# Substitutions in a nanobody against a phosphorelay protein

The starting design is a nanobody (VHH) directed at a phosphorelay intermediate protein from Kickxellaceae, possibly one domain of it.

Target: MSNNSERDHSDSEDDEDDLSNEILDLDAFNQLLSMDDDTDEDYEFSREIVQSYLEQAKSTFADMDQALSVKDLSKLSSLGHFLKGSSATIGVKKVQECCKHIQFLGKLHNMDGQGSVDEDEALKLIAKELRIGKEEYVKANEFLGFFYETDFTDGDDAKDPSD

Starting design: QLQLVESGGGLVQPGGSLRLSCEASGFKFRNAQMAWYRQAPGKQRELVAFIFGDRIITYADSVKGRFTISRDNAKNTVYLQMNSLRPEDTAIYYCAKAHRFGVPDPRAYWGKGTPVTVSS

Backbone model:
Amino acid sequence: MSNNSERDHSDSEDDEDDLSNEILDLDAFNQLLSMDDDTDEDYEFSREIVQSYLEQAKSTFADMDQALSVKDLSKLSSLGHFLKGSSATIGVKKVQECCKHIQFLGKLHNMDGQGSVDEDEALKLIAKELRIGKEEYVKANEFLGFFYETDFTDGDDAKDPSD
Amino acid sequence: QLQLVESGGGLVQPGGSLRLSCEASGFKFRNAQMAWYRQAPGKQRELVAFIFGDRIITYADSVKGRFTISRDNAKNTVYLQMNSLRPEDTAIYYCAKAHRFGVPDPRAYWGKGTPVTVSS
């Protein structure tokens, strides 16, 4: 969808961000793309990194479901920390943010890392963040599939020879 | 082999309009990052407009509101509609296939260019 409205008049020197994208942090994603060979028109190196990320994220969300079902807050915090870092590397910023929240809530801290919450409230908020994170993961998967012209949703089965 | 062929440039009066076209071949066009650059005499080449799919479109500040980038995937063609042209828009305009989103990219592949002169 094209951005056809002018920036509001508060376009401070925060620049340039006509490139804002609701799914990706394009600065981070551009850094990933810079790792591809100058002559590689298919982006093969970064595509493999993205495929691995998407497979790991799907698996990590499943692990979070299991940890949530047994109320394992320590495991949820560790999984959130892991997926936050890998999401940041690709630029999947809304999944990154959900995972940061899960990391903090799994330590019984508020989403901003300040203050504390009790266990029942943490579990309730983690369940909400996990649902949102999965929704944002689907959006990211679709966008990356369009960019790489690859169906990343089909390649995560056991029938993928992933050699 | 990758090929970009620009057309549509010419001489136009200030306030006038031109529509540039760029036919592309030799690569998968539908998911390509495409852009228009321009280079005025004595200046470095600058990004004018950028498009990826229908999802990401951006413009240099100096052309916002006056220029519109678009694409037709059935024709493997990128367009730049230039309205309200000014003398400072005088440049050689290059169609480009980019590797990065919306920033000047020295790795971009670009064509021979099409000259645009805006003069009273």

All structures and binding outcomes here are computational estimates, and none has been measured. Residues are numbered sequentially along each chain, not by an antibody scheme.

In the binder's CDR2, F52 rests against target F143, F146 and F147, flanked by binder R55 and I56. In CDR3, F101 lies among target L26, F29, L33, F143 and F147, while H99 meets target Y43 and R107 meets target D38. In CDR1, N31 touches target E149 and Q33 hydrogen-bonds to target Y43. This is the first working design.

## G102A

Binder G102, in CDR3, has no stable target contact. What does adding a methyl group do?

Prediction: The variant ranks worse and is dropped. It cannot be placed reliably on the target, so contacts offer no explanation. The loop may need glycine's backbone freedom.

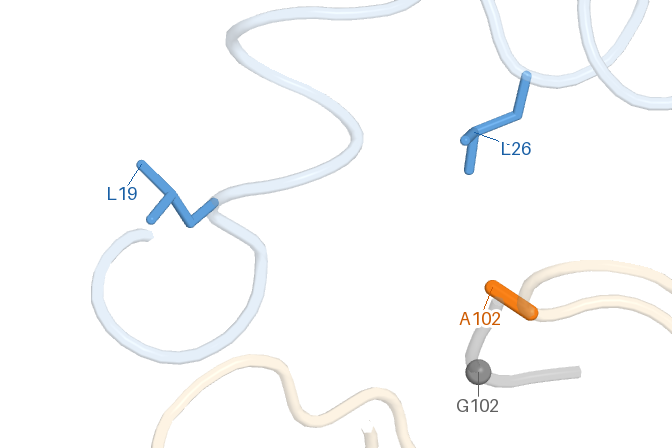
G102A near target L19 and L26, with the old side chain gray, the new one orange and target residues blue. Here and below, any dashes link polar atoms that lie close in one sampled model; only those that persist from model to model count as bonds in the text.

## F52Y

Binder F52 lies against target F143, F146 and F147. How does tyrosine fare there?

Prediction: It ranks worse, with no dependable placement, and F52 stays. A hydroxyl may be costly to bury among nonpolar rings.

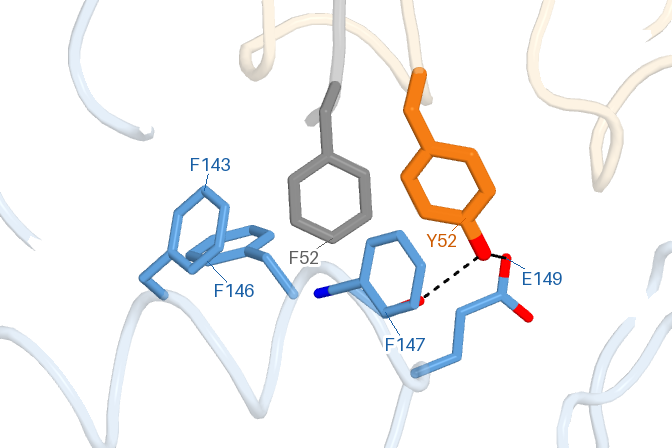
F52Y with target F143, F146, F147 and E149.

## Q33M

Binder Q33 hydrogen-bonds to target Y43. What if nonpolar methionine replaces it?

Prediction: Q33M ranks better and enters the working design. The binder shifts, M33 meets target F147, and binder H99 loses its packing against target Y43. Covering an aromatic ring is probably worth more here than the old hydrogen bond.

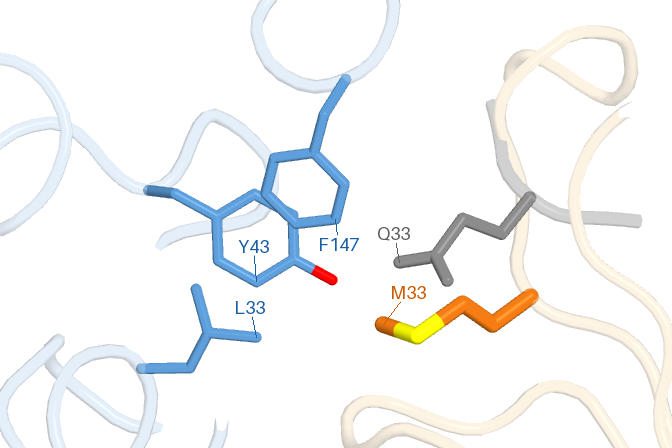
Q33M with target L33, Y43 and F147.

## R30Y + N31M + H99V

Binder R30 and N31 now touch target F146, and N31 also contacts target E149 and hydrogen-bonds to the F147 backbone. Binder H99 grazes target L33 and Y43. What follows from making all three more hydrophobic?

Prediction: The variant ranks far worse and is discarded. No reliable pose emerges. Losing N31's polar side chain may matter, but the substitutions cannot be separated.

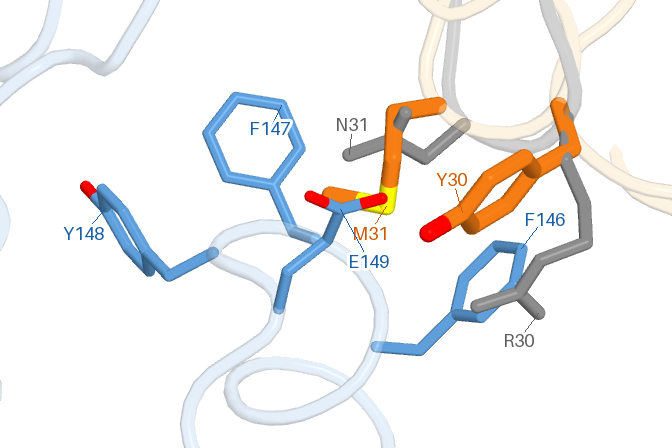
N31M and R30Y laid onto the earlier pose, with target F146, F147, Y148 and E149.

## R55I

In the working design, CDR2's R55 has no lasting target contact. How does isoleucine compare?

Prediction: Isoleucine ranks better and is kept. It settles against target F143 and F146, where a compact nonpolar group plausibly suits the rings better than a long, charged one.

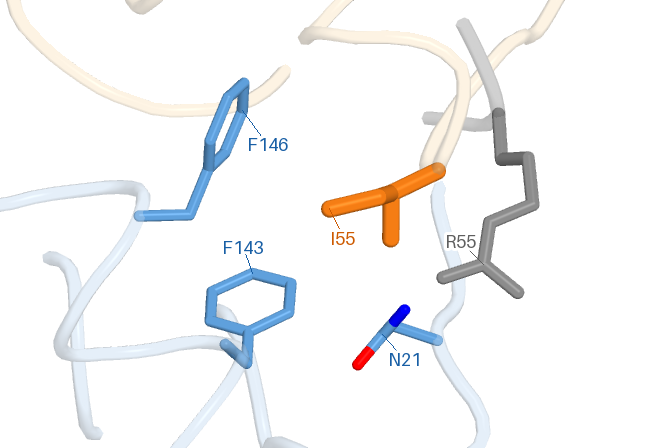
R55I with target N21, F143 and F146.

## F29R + I56Y + V103T

Binder F29, in CDR1, makes no stable contact. Binder I56 touches target N21, L26 and F143, and CDR3's V103 brushes target E13 and N30. What happens when all three change?

Prediction: The trio ranks better and is carried forward. In a shifted pose, binder R29 lies along target E41, Y43 and E149 and hydrogen-bonds to the F147 backbone. Binder Y56 meets target D18 and L26, while binder T103 has no steady partner.

Target E149 gains hydrogen bonds from the backbones of binder R30 and N31 but loses a salt bridge to binder K28. N31 gives up its packing against E149 and its bond to target F147. Arginine seems suited to this acidic neighbourhood, though this variant credits no single substitution.

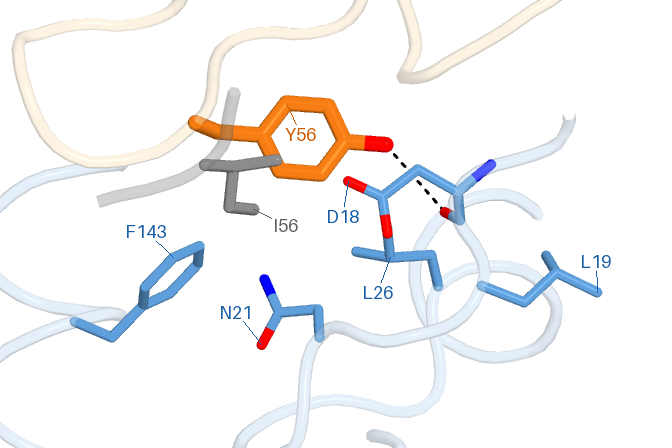
I56Y with target D18, L19, N21, L26 and F143.

## P106G

Binder P106, in CDR3, makes no consistent target contact. Does glycine make a difference?

Prediction: The variant ranks worse, so proline remains. Glycine also lacks a partner, and contacts do not explain the result. Proline may help hold the loop's shape.

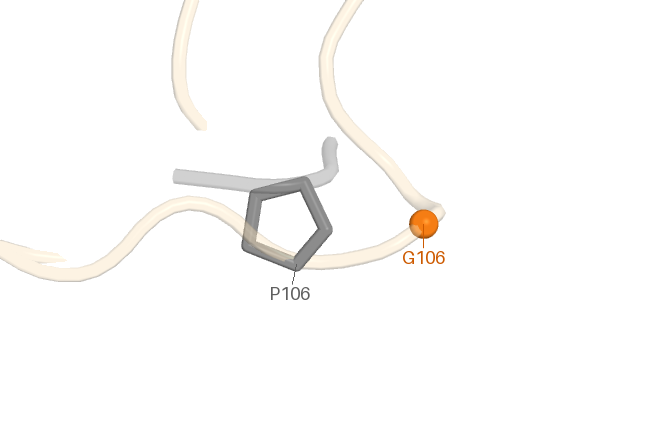
P106G, with no target residue near enough to draw.

## Y56F

Binder Y56 sits against target D18 and L26. What does removing its hydroxyl do?

Prediction: Phenylalanine ranks worse, and Y56 is retained. The ring keeps target L26 but loses D18, suggesting that a polar tip suits this border between nonpolar and acidic surface.

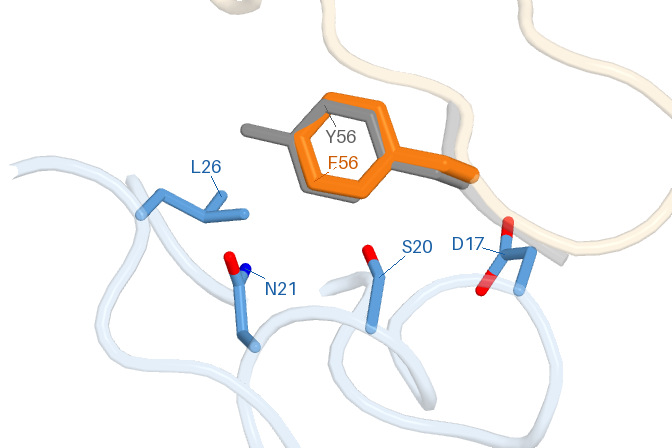
Y56F, with the old binder laid onto the new pose, near target D17, S20, N21 and L26.

## F52M + H99L + Y109H

Binder F52 contacts target F143, F146 and F147. Binder H99 leans on target Y43 and bonds to it through its own backbone, while CDR3's Y109 has no steady contact. How does this combination fare?

Prediction: It ranks far worse and is set aside. M52 still reaches the same rings, but L99 keeps only the backbone bond. Binder I55, Y56 and R107 lose contacts with target F143, L26 and D36 respectively, although binder N31 and Y56 gain others. Losing flat rings at 52 and 99 may loosen the fit, but neither is tested alone here.

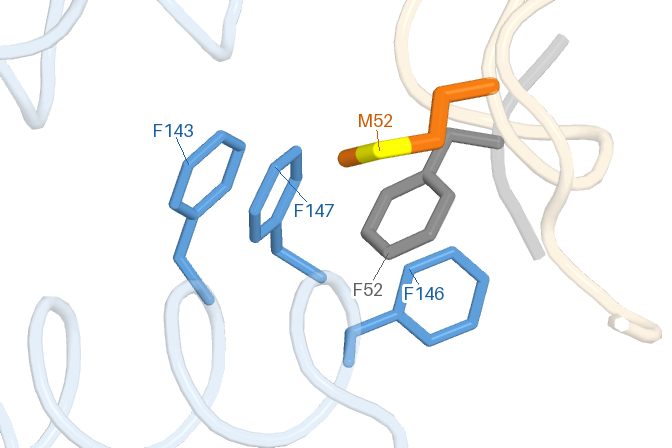
F52M with target F143, F146 and F147.

## R30K

Binder R30 uses its backbone to hydrogen-bond to target E149. What changes with lysine?

Prediction: The variant ranks about the same, and the working design keeps R30. Lysine preserves the bond and also rests against E149. The swap is probably tolerated because both backbone and charge are conserved.

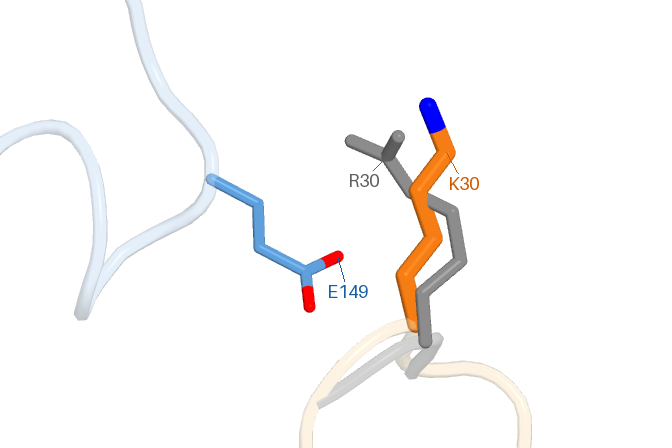
R30K beside target E149, with the old binder laid onto the new pose.

## R29S

Binder R29 touches target E41, Y43 and E149 and bonds to the F147 backbone. What does a short serine do in its place?

Prediction: Serine ranks worse, so arginine stays. S29 has no stable contact. The backbone bonds from binder R30 and N31 to target E149 vanish, as does binder I55's contact with target F146, though N31 gains a bond to the F146 backbone. Arginine's reach and charge likely anchor CDR1.

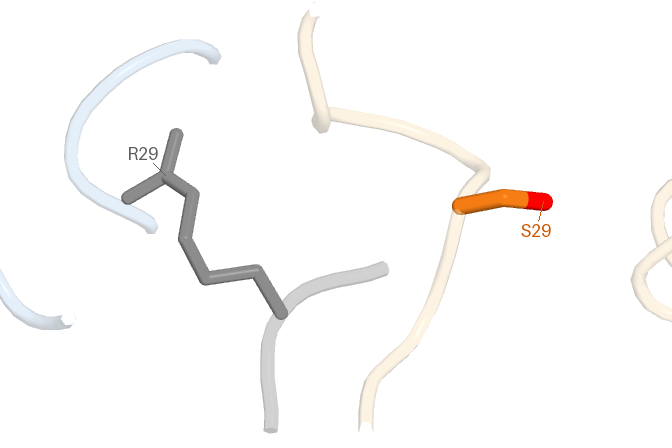
R29S, with the old binder laid onto the new pose and no target residue near enough to draw.

## G26L + R29I + F52L

In CDR1, G26 skims target E41, and R29 engages target E41, Y43, F147 and E149. Binder F52 sits on the target's phenylalanine cluster. What do three branched, nonpolar residues do?

Prediction: This variant ranks far worse and is not kept. The pose moves, and neither new CDR1 residue holds a contact. L52 still touches the cluster, but binder F101 loses target F147. The CDR1 backbone bonds to target E149 disappear, while binder N31 bonds to the F147 backbone. The resemblance to R29S suggests that losing arginine is part of the cost.

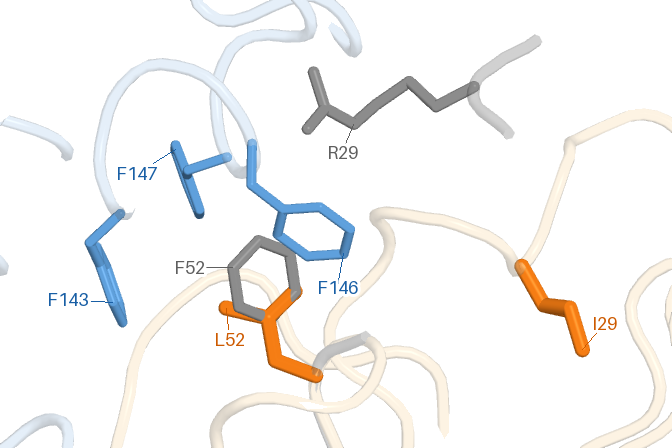
F52L and R29I, with the old binder laid onto the new pose, and target F143, F146 and F147.

## R30K + P106G + R107K

Binder R30 makes its backbone bond to target E149, and binder P106 has no steady partner. Binder R107 lies against target D38, forms a salt bridge with it and hydrogen-bonds to the backbones of target S34 and D36. How do these substitutions fare together?

Prediction: They rank worse, leaving the working design unchanged. K30 keeps its bond, and binder K28 and H99 gain contacts with target E41 and D38 respectively. K107 touches D38 without the salt bridge or hydrogen bonds, perhaps because lysine lacks arginine's broad array of donors. However, P106G alone also ranks worse, so the cost of R107K is uncertain.

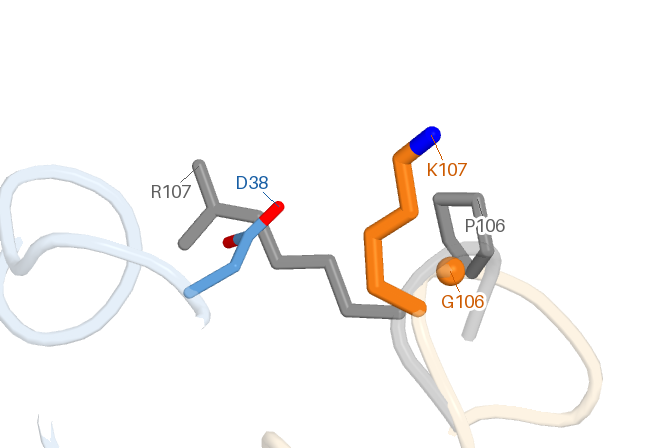
R107K and P106G near target D38, with the old binder laid onto the new pose.

## F101M

Binder F101 nestles among target L26, F29 and F147, and its backbone bonds to target N30. How does a flexible nonpolar chain compare with the ring?

Prediction: Methionine ranks far worse, and F101 stays. M101 keeps the same partners, and binder K28 and M33 even gain contacts, so the contacts do not account for the drop. A broad, rigid ring probably fills this site more snugly.

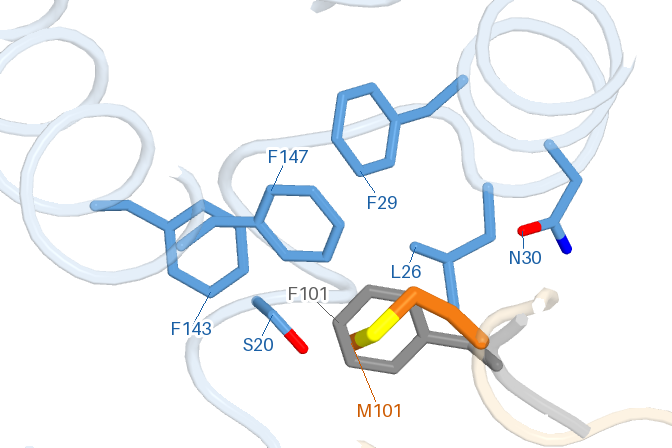
F101M with target S20, L26, F29, N30, F143 and F147.

## Y56F + T58K + H99L

Binder Y56 contacts target D18 and L26, nearby binder T58 just reaches D18, and binder H99 engages target Y43. What is the combined effect?

Prediction: The variant ranks worse and is not adopted. F56 touches target D18, S20 and L26, while K58 finds no stable partner. L99 keeps its backbone bond but packs against target D38 instead of Y43, and binder R107 loses its bond to target D36. Y56F may contribute, since it also ranks worse alone, but here the drop comes with the D18 contact intact.

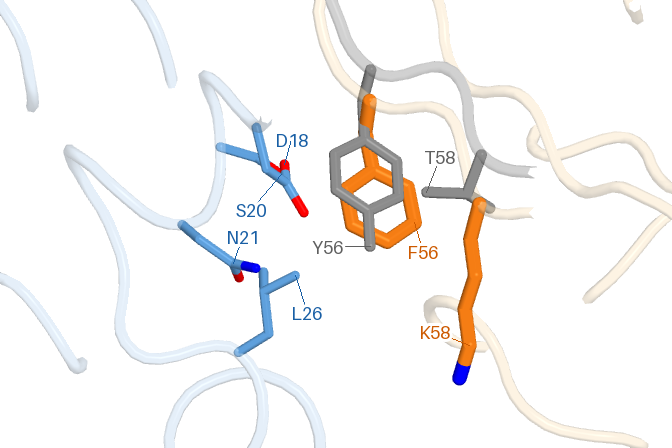
Y56F and T58K with target D18, S20, N21 and L26.

## The resulting design: F29R + Q33M + R55I + I56Y + V103T

The best design overall ranks far better than the start, and its interface is predicted with moderate confidence.

Final design: QLQLVESGGGLVQPGGSLRLSCEASGFKRRNAMMAWYRQAPGKQRELVAFIFGDIYITYADSVKGRFTISRDNAKNTVYLQMNSLRPEDTAIYYCAKAHRFGTPDPRAYWGKGTPVTVSS

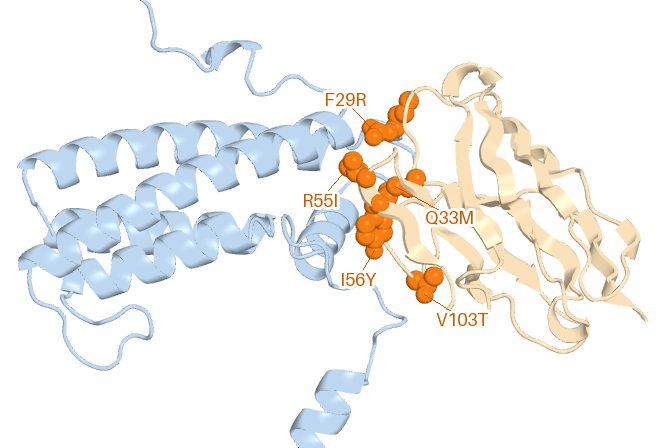
The final complex, with the target pale blue, the binder pale orange and side chains that differ from the start as orange spheres.

## What this target wants

The predictions favor nonpolar cover for target F143, F146 and F147 and the adjoining L26 and F29. Binder F52 and F101 supply rings at the centre, and M33 and I55 extend the cover. At 101, methionine is a poor replacement even though it touches the same residues.

Around this patch, they favor side chains that complement an acidic rim: binder R29 near target E41 and E149, and tyrosine over phenylalanine at binder 56, near target D18. Binder R107 pairs with target D38, though its contribution is not isolated. Binder position 30 bonds through its backbone and accepts arginine or lysine.

The predictions disfavor a hydroxyl at binder 52, a short serine at 29, and the CDR3 substitutions G102A and P106G, although neither original loop residue steadily touches the target. Every combination replacing binder H99 also ranks worse or far worse. Added hydrophobicity is favored where it meets the phenylalanine cluster, but shows no such benefit on the polar rim.